Engineer: The target is the NADPH-dependent FMN reductase-like domain-containing protein from Flavobacteriales bacterium.

Target sequence: MKKVVLISTSLSATSKSASLIQSAAEQLKTAELIDLRQLSIPFCDGRKIEDYSKEIQLLFKTIEEADALVFGFPIYCYSISGVLKNFIDIFSHAMNGKRFGICAAAGSKLSYLAIADLHKIMQFQSNAIGVHPAVVADYTDFENDKPSLDIKERIQRMIAEL

Starting minibinder sequence: PDEEFLKKIDFNELIDFIDGFFYVLAEKKQKGEEPTEEELLELAKKTKDPELKERLKEGVKYLFENFEPEDFALYFEDMLYYIGL

Computed backbone of the complex, before any changes:
Amino acid sequence: MKKVVLISTSLSATSKSASLIQSAAEQLKTAELIDLRQLSIPFCDGRKIEDYSKEIQLLFKTIEEADALVFGFPIYCYSISGVLKNFIDIFSHAMNGKRFGICAAAGSKLSYLAIADLHKIMQFQSNAIGVHPAVVADYTDFENDKPSLDIKERIQRMIAEL
Amino acid sequence: PDEEFLKKIDFNELIDFIDGFFYVLAEKKQKGEEPTEEELLELAKKTKDPELKERLKEGVKYLFENFEPEDFALYFEDMLYYIGL
Repeated sequence: MKKVVLISTSLSATSKSASLIQSAAEQLKTAELIDLRQLSIPFCDGRKIEDYSKEIQLLFKTIEEADALVFGFPIYCYSISGVLKNFIDIFSHAMNGKRFGICAAAGSKLSYLAIADLHKIMQFQSNAIGVHPAVVADYTDFENDKPSLDIKERIQRMIAEL
Repeated sequence: PDEEFLKKIDFNELIDFIDGFFYVLAEKKQKGEEPTEEELLELAKKTKDPELKERLKEGVKYLFENFEPEDFALYFEDMLYYIGL
């Protein structure tokens, strides 16, 4: 059975992208959820993993042992969020060669640029494969703060490709 | 970008092309192979909106006319700008 690690990078209490990740978790039986609201991840300062805290080292091992990843993030400033970028800055070597999915919350029709950025960053840095389809949801894709049926179906299609 | 056009299209169709494009690049790289123009044109042809489809096909042709396949990920945004996205 594939080990999927879900990485929720939004820090907002009312996060739309966290709602997307929660929906993905409900469709996966054995997924592990890493919620950055519940962790103290420092800014990357160029140190080796061995020089970070034990918590960071254990997190690195969790990601390294995963068969596939899913990133949940808000799109800020037409790109991936700074929190997600920092996570990649620290943990990219644990992600080498992995398949990954995208669950992004968008506020603008130019949000497709962020999707291209993440694919590019992961391909060059980690030789990782972003699966199709990405899940990108705007405010119209939520009903009572939960993903619409169409978005849940798209999440299912994404999961099937991990 | 052509904002009037972007308002008219199905946003998910553009996302589907972007994901598929990078997926093909990544899969080919793992096999020590390069994408062909035919493969990436077939990806663009999956787009239902006729105007978006034609722009994406022109983008694929632009990449093959101007760059080597190993550099397509670097110039993907240049291609989008060229086709008004």

Analyst: All structures and effects on binding discussed here are computed predictions, not measurements.

Engineer: What does F76Y/L85K do to the starting binder?

Analyst: This mutant is predicted to destabilize the complex, so neither edit is kept. In helix 5, Tyr76 rests on target Ala116 just as phenylalanine does, while loop position 85 gives up a faint touch on target Tyr112. Binder Leu6 and Ile18 also lose contact with that tyrosine, and Ile18 leaves target Ala116. Either edit could be responsible.

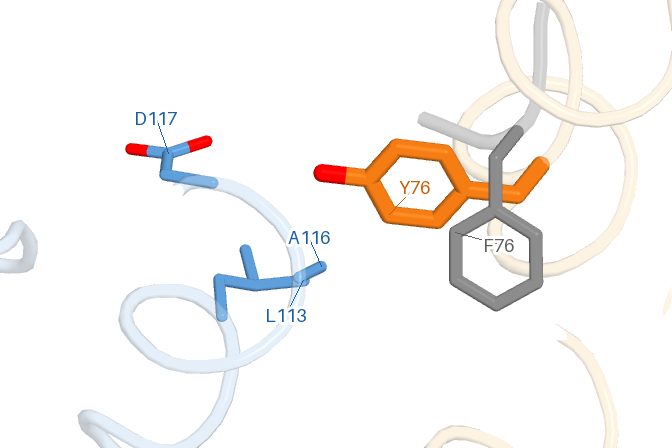
F76Y near target Leu113, Ala116 and Asp117, with the old side chain gray, the new one orange and target residues blue. Throughout, dashed lines are the polar contacts of just the one model drawn; a bond that most other predictions lack is treated as absent in the text.

Engineer: How about E27H/L85W?

Analyst: The pair is predicted to destabilize the complex, and the starting design stays. Trp85 gains packing and a hydrogen bond with target Tyr112, but binder Leu6 and Leu80 lose their contacts with that ring. In helix 2, His27 gives up the glutamate's salt bridge to target Arg99. Those losses may outweigh what tryptophan adds.

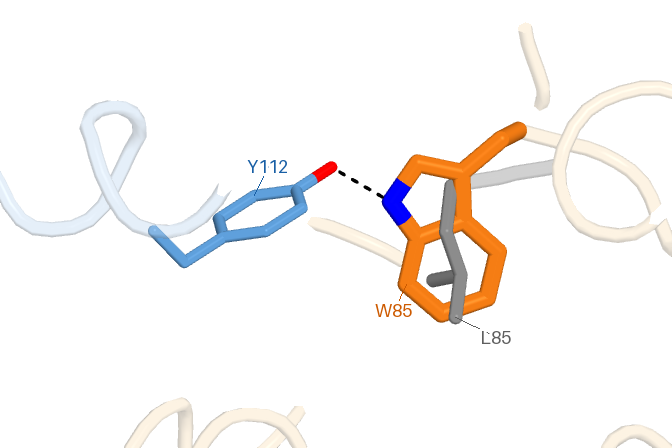
L85W beside target Tyr112.

Engineer: What happens with A26E?

Analyst: It is predicted to stabilize the complex, giving a new best design so far. Alanine at this helix 2 position contacts only target Ile129. Glutamate keeps that contact, reaches target His119 and Gln123, and hydrogen-bonds to His119 and the backbone of target Gly130. Its length and polar tip probably let it use partners beyond alanine's reach. Binder Tyr23 also settles against target Val131 and His132.

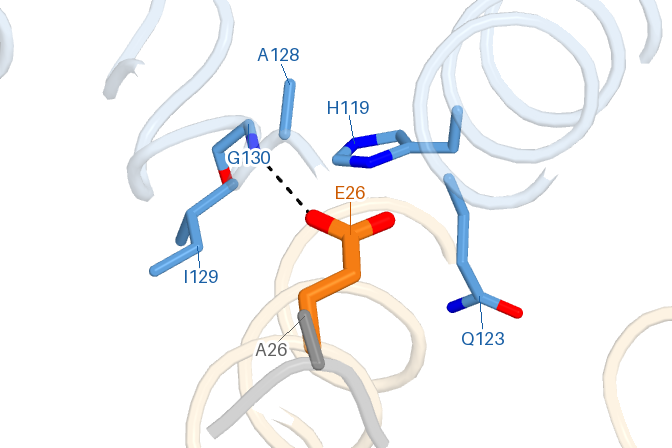
A26E with target His119, Gln123, Ile129 and Gly130.

Engineer: With Glu26 carried forward, what does L14H do?

Analyst: The prediction is a strongly destabilized complex, so Leu14 stays. Both side chains lie against target Tyr112 from helix 2, but the more polar histidine may be a poorer partner for that ring. Hydrogen bonds also disappear between binder Asp19 and target His132, and between binder Tyr23 and target Arg99.

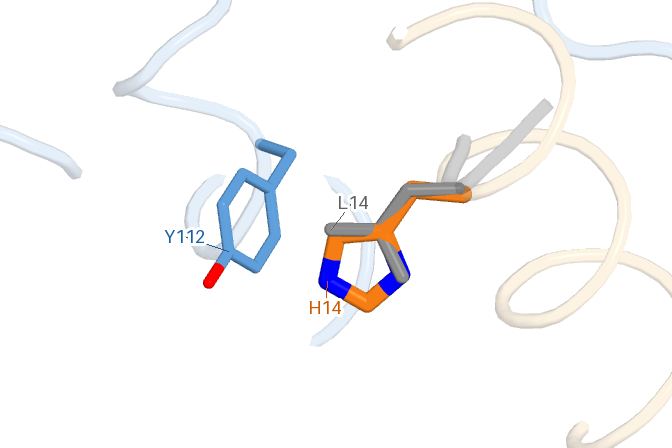
L14H next to target Tyr112.

Engineer: And F76M?

Analyst: That edit is predicted to destabilize the complex and is dropped. Phenylalanine covers target Ala116, whereas methionine finds no lasting contact, and binder Glu26 loses its hold on target His119. A rigid, nonpolar ring may suit this small hydrophobic patch better than a flexible chain.

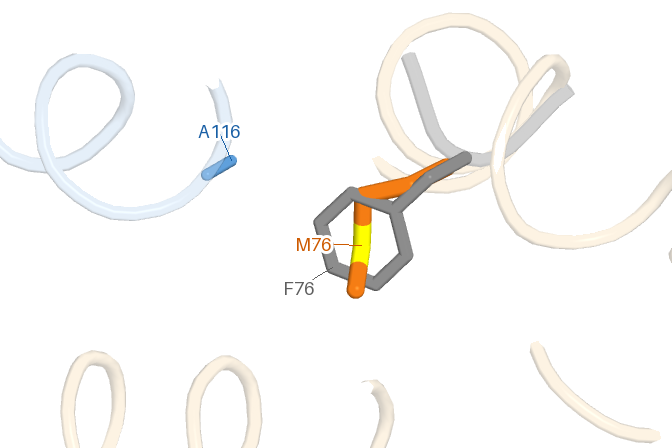
F76M alongside target Ala116.

Engineer: What follows from E26L?

Analyst: Leucine is predicted to destabilize the complex greatly, so Glu26 remains. It still leans on target Gln123 and Ile129, but its side chain cannot hydrogen-bond to target His119 or the Gly130 backbone. Binder Tyr23 loses contacts too. This suggests that the site rewards a polar tip more than added bulk.

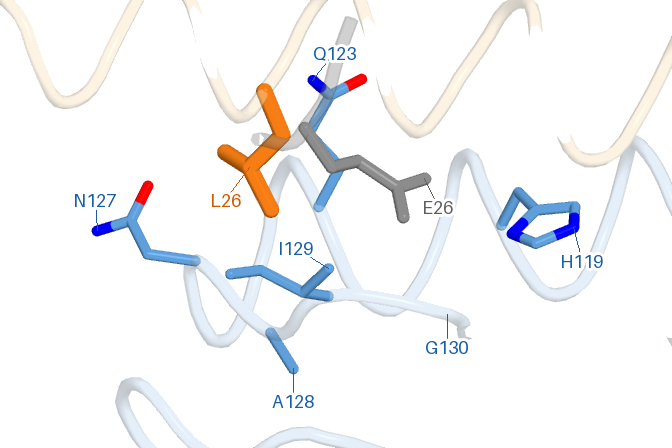
E26L among target His119, Gln123, Ile129 and Gly130.

Engineer: How does D19E/Q30G fare?

Analyst: It is predicted to destabilize the complex severely, and both edits are discarded. In the best design so far, binder Asp19 hydrogen-bonds to target His119, His132 and the Ala134 backbone. Further along helix 2, Gln30 bonds to the backbone of target Gly97 and Asn127. The mutant cannot be placed reliably on the target, so there are no new contacts to interpret.

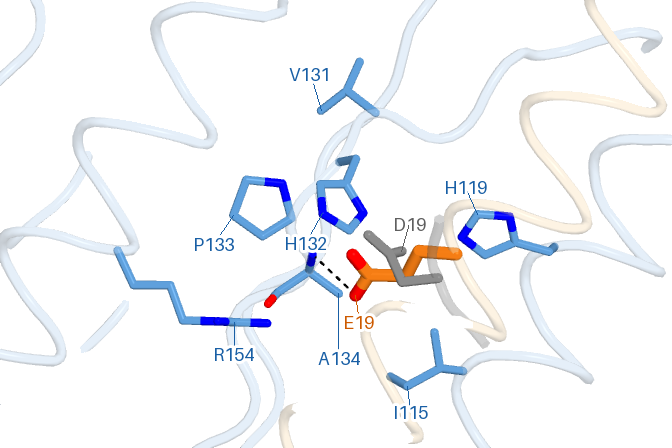
D19E with target His119, His132, Pro133 and Ala134.

Engineer: What about I15Y?

Analyst: Tyrosine here is predicted to destabilize the complex, so Ile15 is retained. From helix 2, isoleucine sits against target Tyr112 and Val136. Tyrosine keeps both, adds target Lys109 and Ile115, and bonds to the backbone of Lys109 and Tyr112. However, binder Asp19 and Glu26 lose their hydrogen bonds to target His132 and His119, respectively. Fitting the larger ring may cost more along the helix than it gains locally.

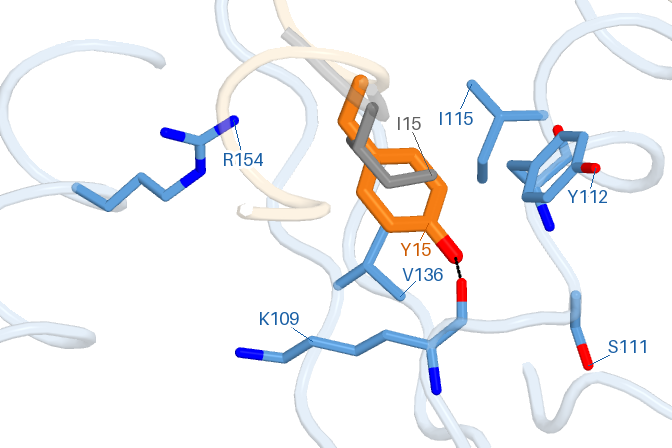
I15Y amid target Lys109, Tyr112, Ile115 and Val136.

Engineer: What is the result for F11Y/L14Y?

Analyst: Together they are predicted to destabilize the complex markedly, and neither is kept. At the start of helix 2, Tyr11 preserves the phenylalanine's contacts with target Lys109 and Tyr112. Binder Tyr14, though, leaves target Tyr112 and only grazes Leu113. As with L14H, replacing the leucine may be the problem, but this mutant does not isolate it.

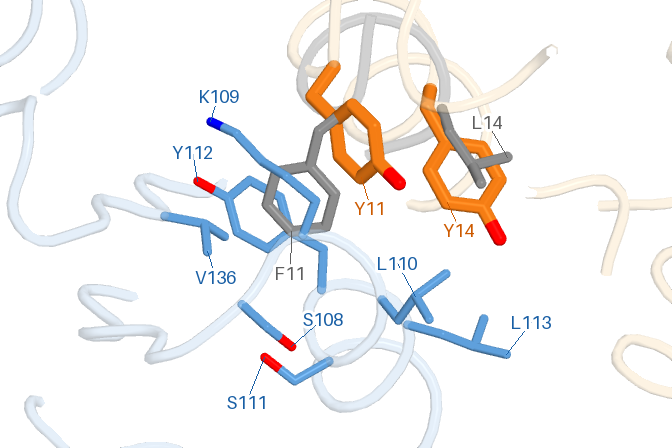
F11Y/L14Y near target Lys109, Tyr112 and Leu113.

Engineer: And E26A/Q30E?

Analyst: This combination is predicted to destabilize the complex, leaving the best design so far unchanged. Ala26 touches target Gln123 and Ile129 but lacks the glutamate's hydrogen bonds. Glu30 loses the bonds to the backbone of target Gly97 and Asn127, plausibly because a carboxylate cannot donate hydrogen bonds as glutamine's amide can. Both losses may contribute.

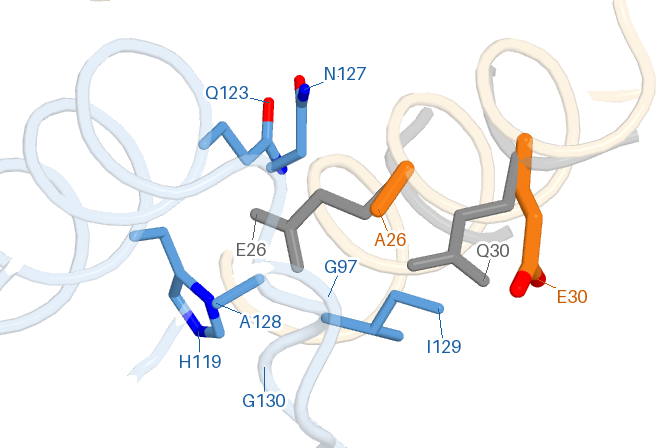
E26A/Q30E with target Gly97, His119, Gln123, Asn127 and Ile129.

Engineer: What does D16Q change?

Analyst: It is predicted to destabilize the complex sharply, so Asp16 stays. That helix 2 aspartate forms a salt bridge with target Arg154, while neutral glutamine merely brushes target His132. The missing charge pair is the likely cause.

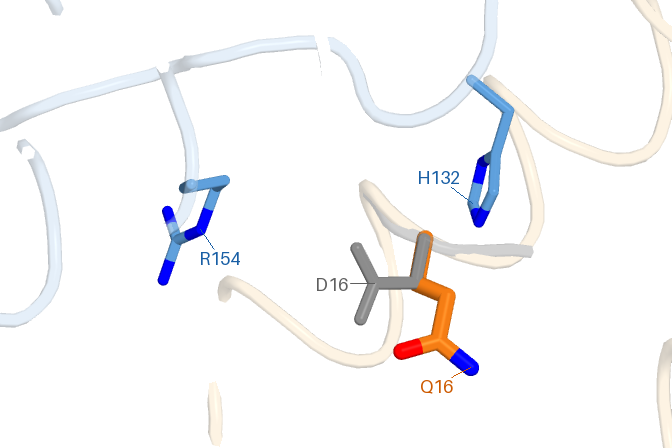
D16Q beside target His132 and Arg154.

Engineer: How does D19E do on its own?

Analyst: Even alone, it is predicted to destabilize the complex severely and is rejected. Again, no dependable bound arrangement emerges. Glutamate has the same charge as aspartate but an extra methylene, so the space by target His119, His132 and Ala134 may be too tight for a longer side chain.

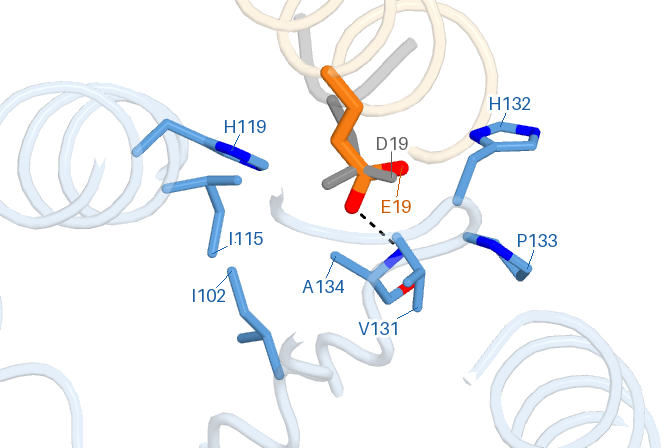
D19E among target Ile115, His119, His132 and Ala134.

Engineer: What comes of L25K/E27F?

Analyst: The complex is predicted to be strongly destabilized, so neither helix 2 edit carries forward. Leu25 only skims target Gln123, and lysine has no consistent partner. Phe27 loses the salt bridge to target Arg99 and most of the contact with Ile129. The mutant containing E27H loses that bridge too, which suggests it matters, although both mutants include another edit.

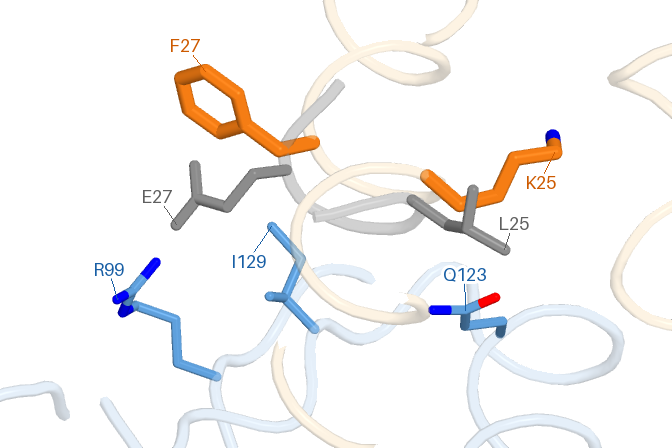
L25K/E27F with target Arg99, Gln123 and Ile129.

Engineer: How about I15G?

Analyst: Glycine is predicted to destabilize the complex greatly, and Ile15 remains. The mutant's placement on the target is uncertain. Glycine removes the side chain that meets target Tyr112 and Val136, and it generally weakens helices, so either effect could explain the result.

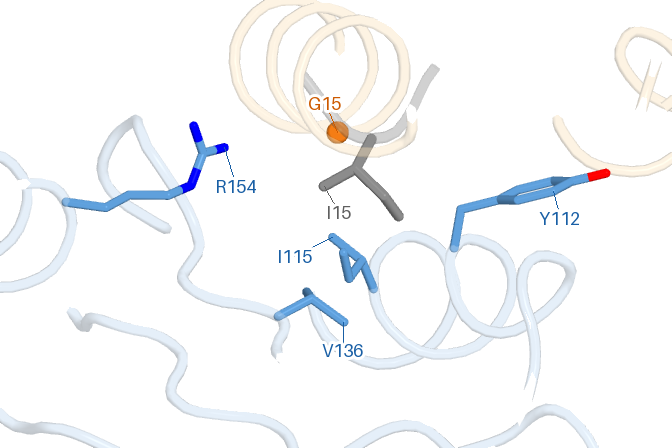
I15G near target Tyr112, Ile115 and Val136.

Engineer: What does Q30K do?

Analyst: It is predicted to destabilize the complex by a wide margin and is set aside. Lysine still lies along target Ile129 but loses the glutamine's bonds to the backbone of target Gly97 and Asn127. Binder Asp19 and Tyr23 lose hydrogen bonds as well. Since lysine is also a donor, the amide's shape and neutrality probably matter.

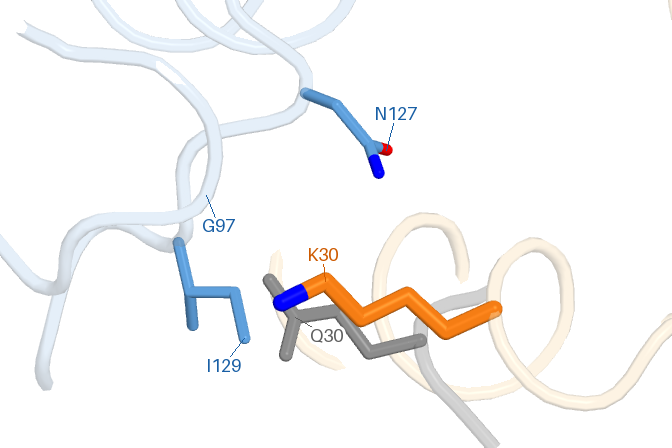
Q30K alongside target Gly97, Asn127 and Ile129.

Engineer: And A73T?

Analyst: Threonine is predicted to stabilize the complex, and this mutant becomes the best design so far. In helix 5, alanine touches only target Phe124. Threonine also reaches target Lys120 and Gln123 and hydrogen-bonds to the latter, as binder Glu26 now does. Its methyl and hydroxyl groups seem suited to this partly polar patch, even though binder Ile15 loses contact with target Val136.

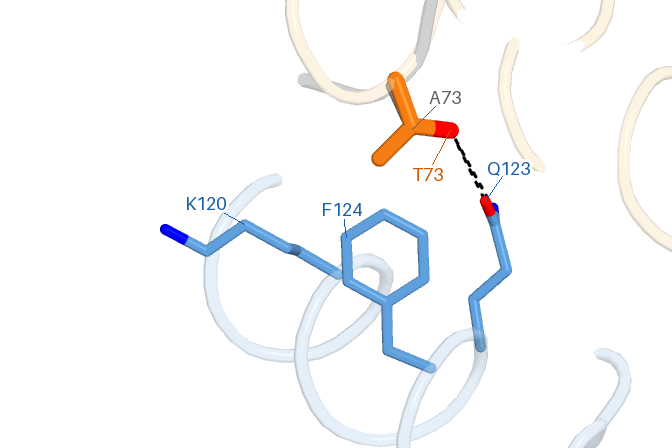
A73T with target Lys120, Gln123 and Phe124.

Engineer: With Glu26 and Thr73 in place, what does D19S/L74E do?

Analyst: This mutant is predicted to stabilize the complex strongly, and both edits are kept. Ser19 gives up the aspartate's bond to target His119 but still bonds to His132 and the Ala134 backbone, and now nestles against His132. In helix 5, Glu74 contacts target Phe124 as leucine does. Binder Ile15 regains target Val136, and binder Ile18 meets target Ile115. A smaller residue at 19 may let helix 2 seat better, consistent with D19E. The contacts show no clear benefit from Glu74, but neither edit can be credited alone.

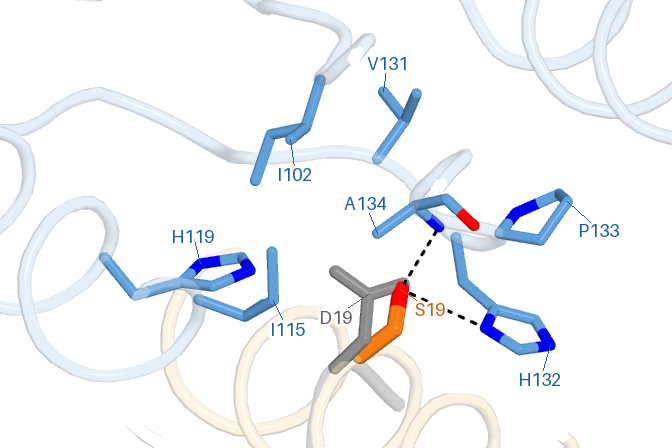
D19S amid target Ile115, His119, His132 and Ala134.

Engineer: Which design is best overall?

Analyst: The one carrying D19S/A26E/A73T/L74E, which is predicted to stabilize the complex greatly relative to the start.

Its sequence: PDEEFLKKIDFNELIDFISGFFYVLEEKKQKGEEPTEEELLELAKKTKDPELKERLKEGVKYLFENFEPEDFTEYFEDMLYYIGL

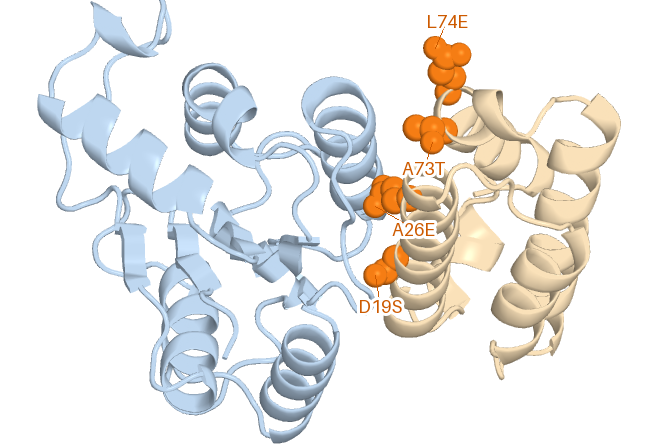
The whole final complex, with the target pale blue, the binder pale orange and side chains that differ from the start as orange spheres.

Engineer: What does this target want from a binder?

Analyst: The predictions favor an interface carried mainly by helix 2, beginning with a hydrophobic patch. Binder Phe11, Leu14, Ile15 and Ile18 cover the area around target Tyr112, Ile115 and Val136, and binder Phe22 lies over target Ala116 and His119.

They also favor closely matched polar groups. Acidic residues at binder positions 16 and 27 pair with target Arg154 and Arg99. A short hydrogen-bonding residue at 19 fits by target His132 and Ala134, and tyrosine at 23 bonds to target Arg99 and Glu161. Glutamate at 26 reaches target His119, Gln123 and Gly130, while glutamine at 30 engages the target backbone. On helix 5, they favor Thr73 by target Gln123 and Phe76 over target Ala116, with Glu74 supported only in combination with Ser19.

Engineer: And what should a designer avoid?

Analyst: In the binder, the predictions argue against lengthening position 19, removing the charge at 16 or probably 27, and replacing the hydrogen-bonding groups at 26 and 30. They also disfavor polar rings at 14, glycine or tyrosine at 15, and methionine at 76. Extra contacts from a bulky side chain are no guarantee of better predicted binding when existing contacts elsewhere are lost.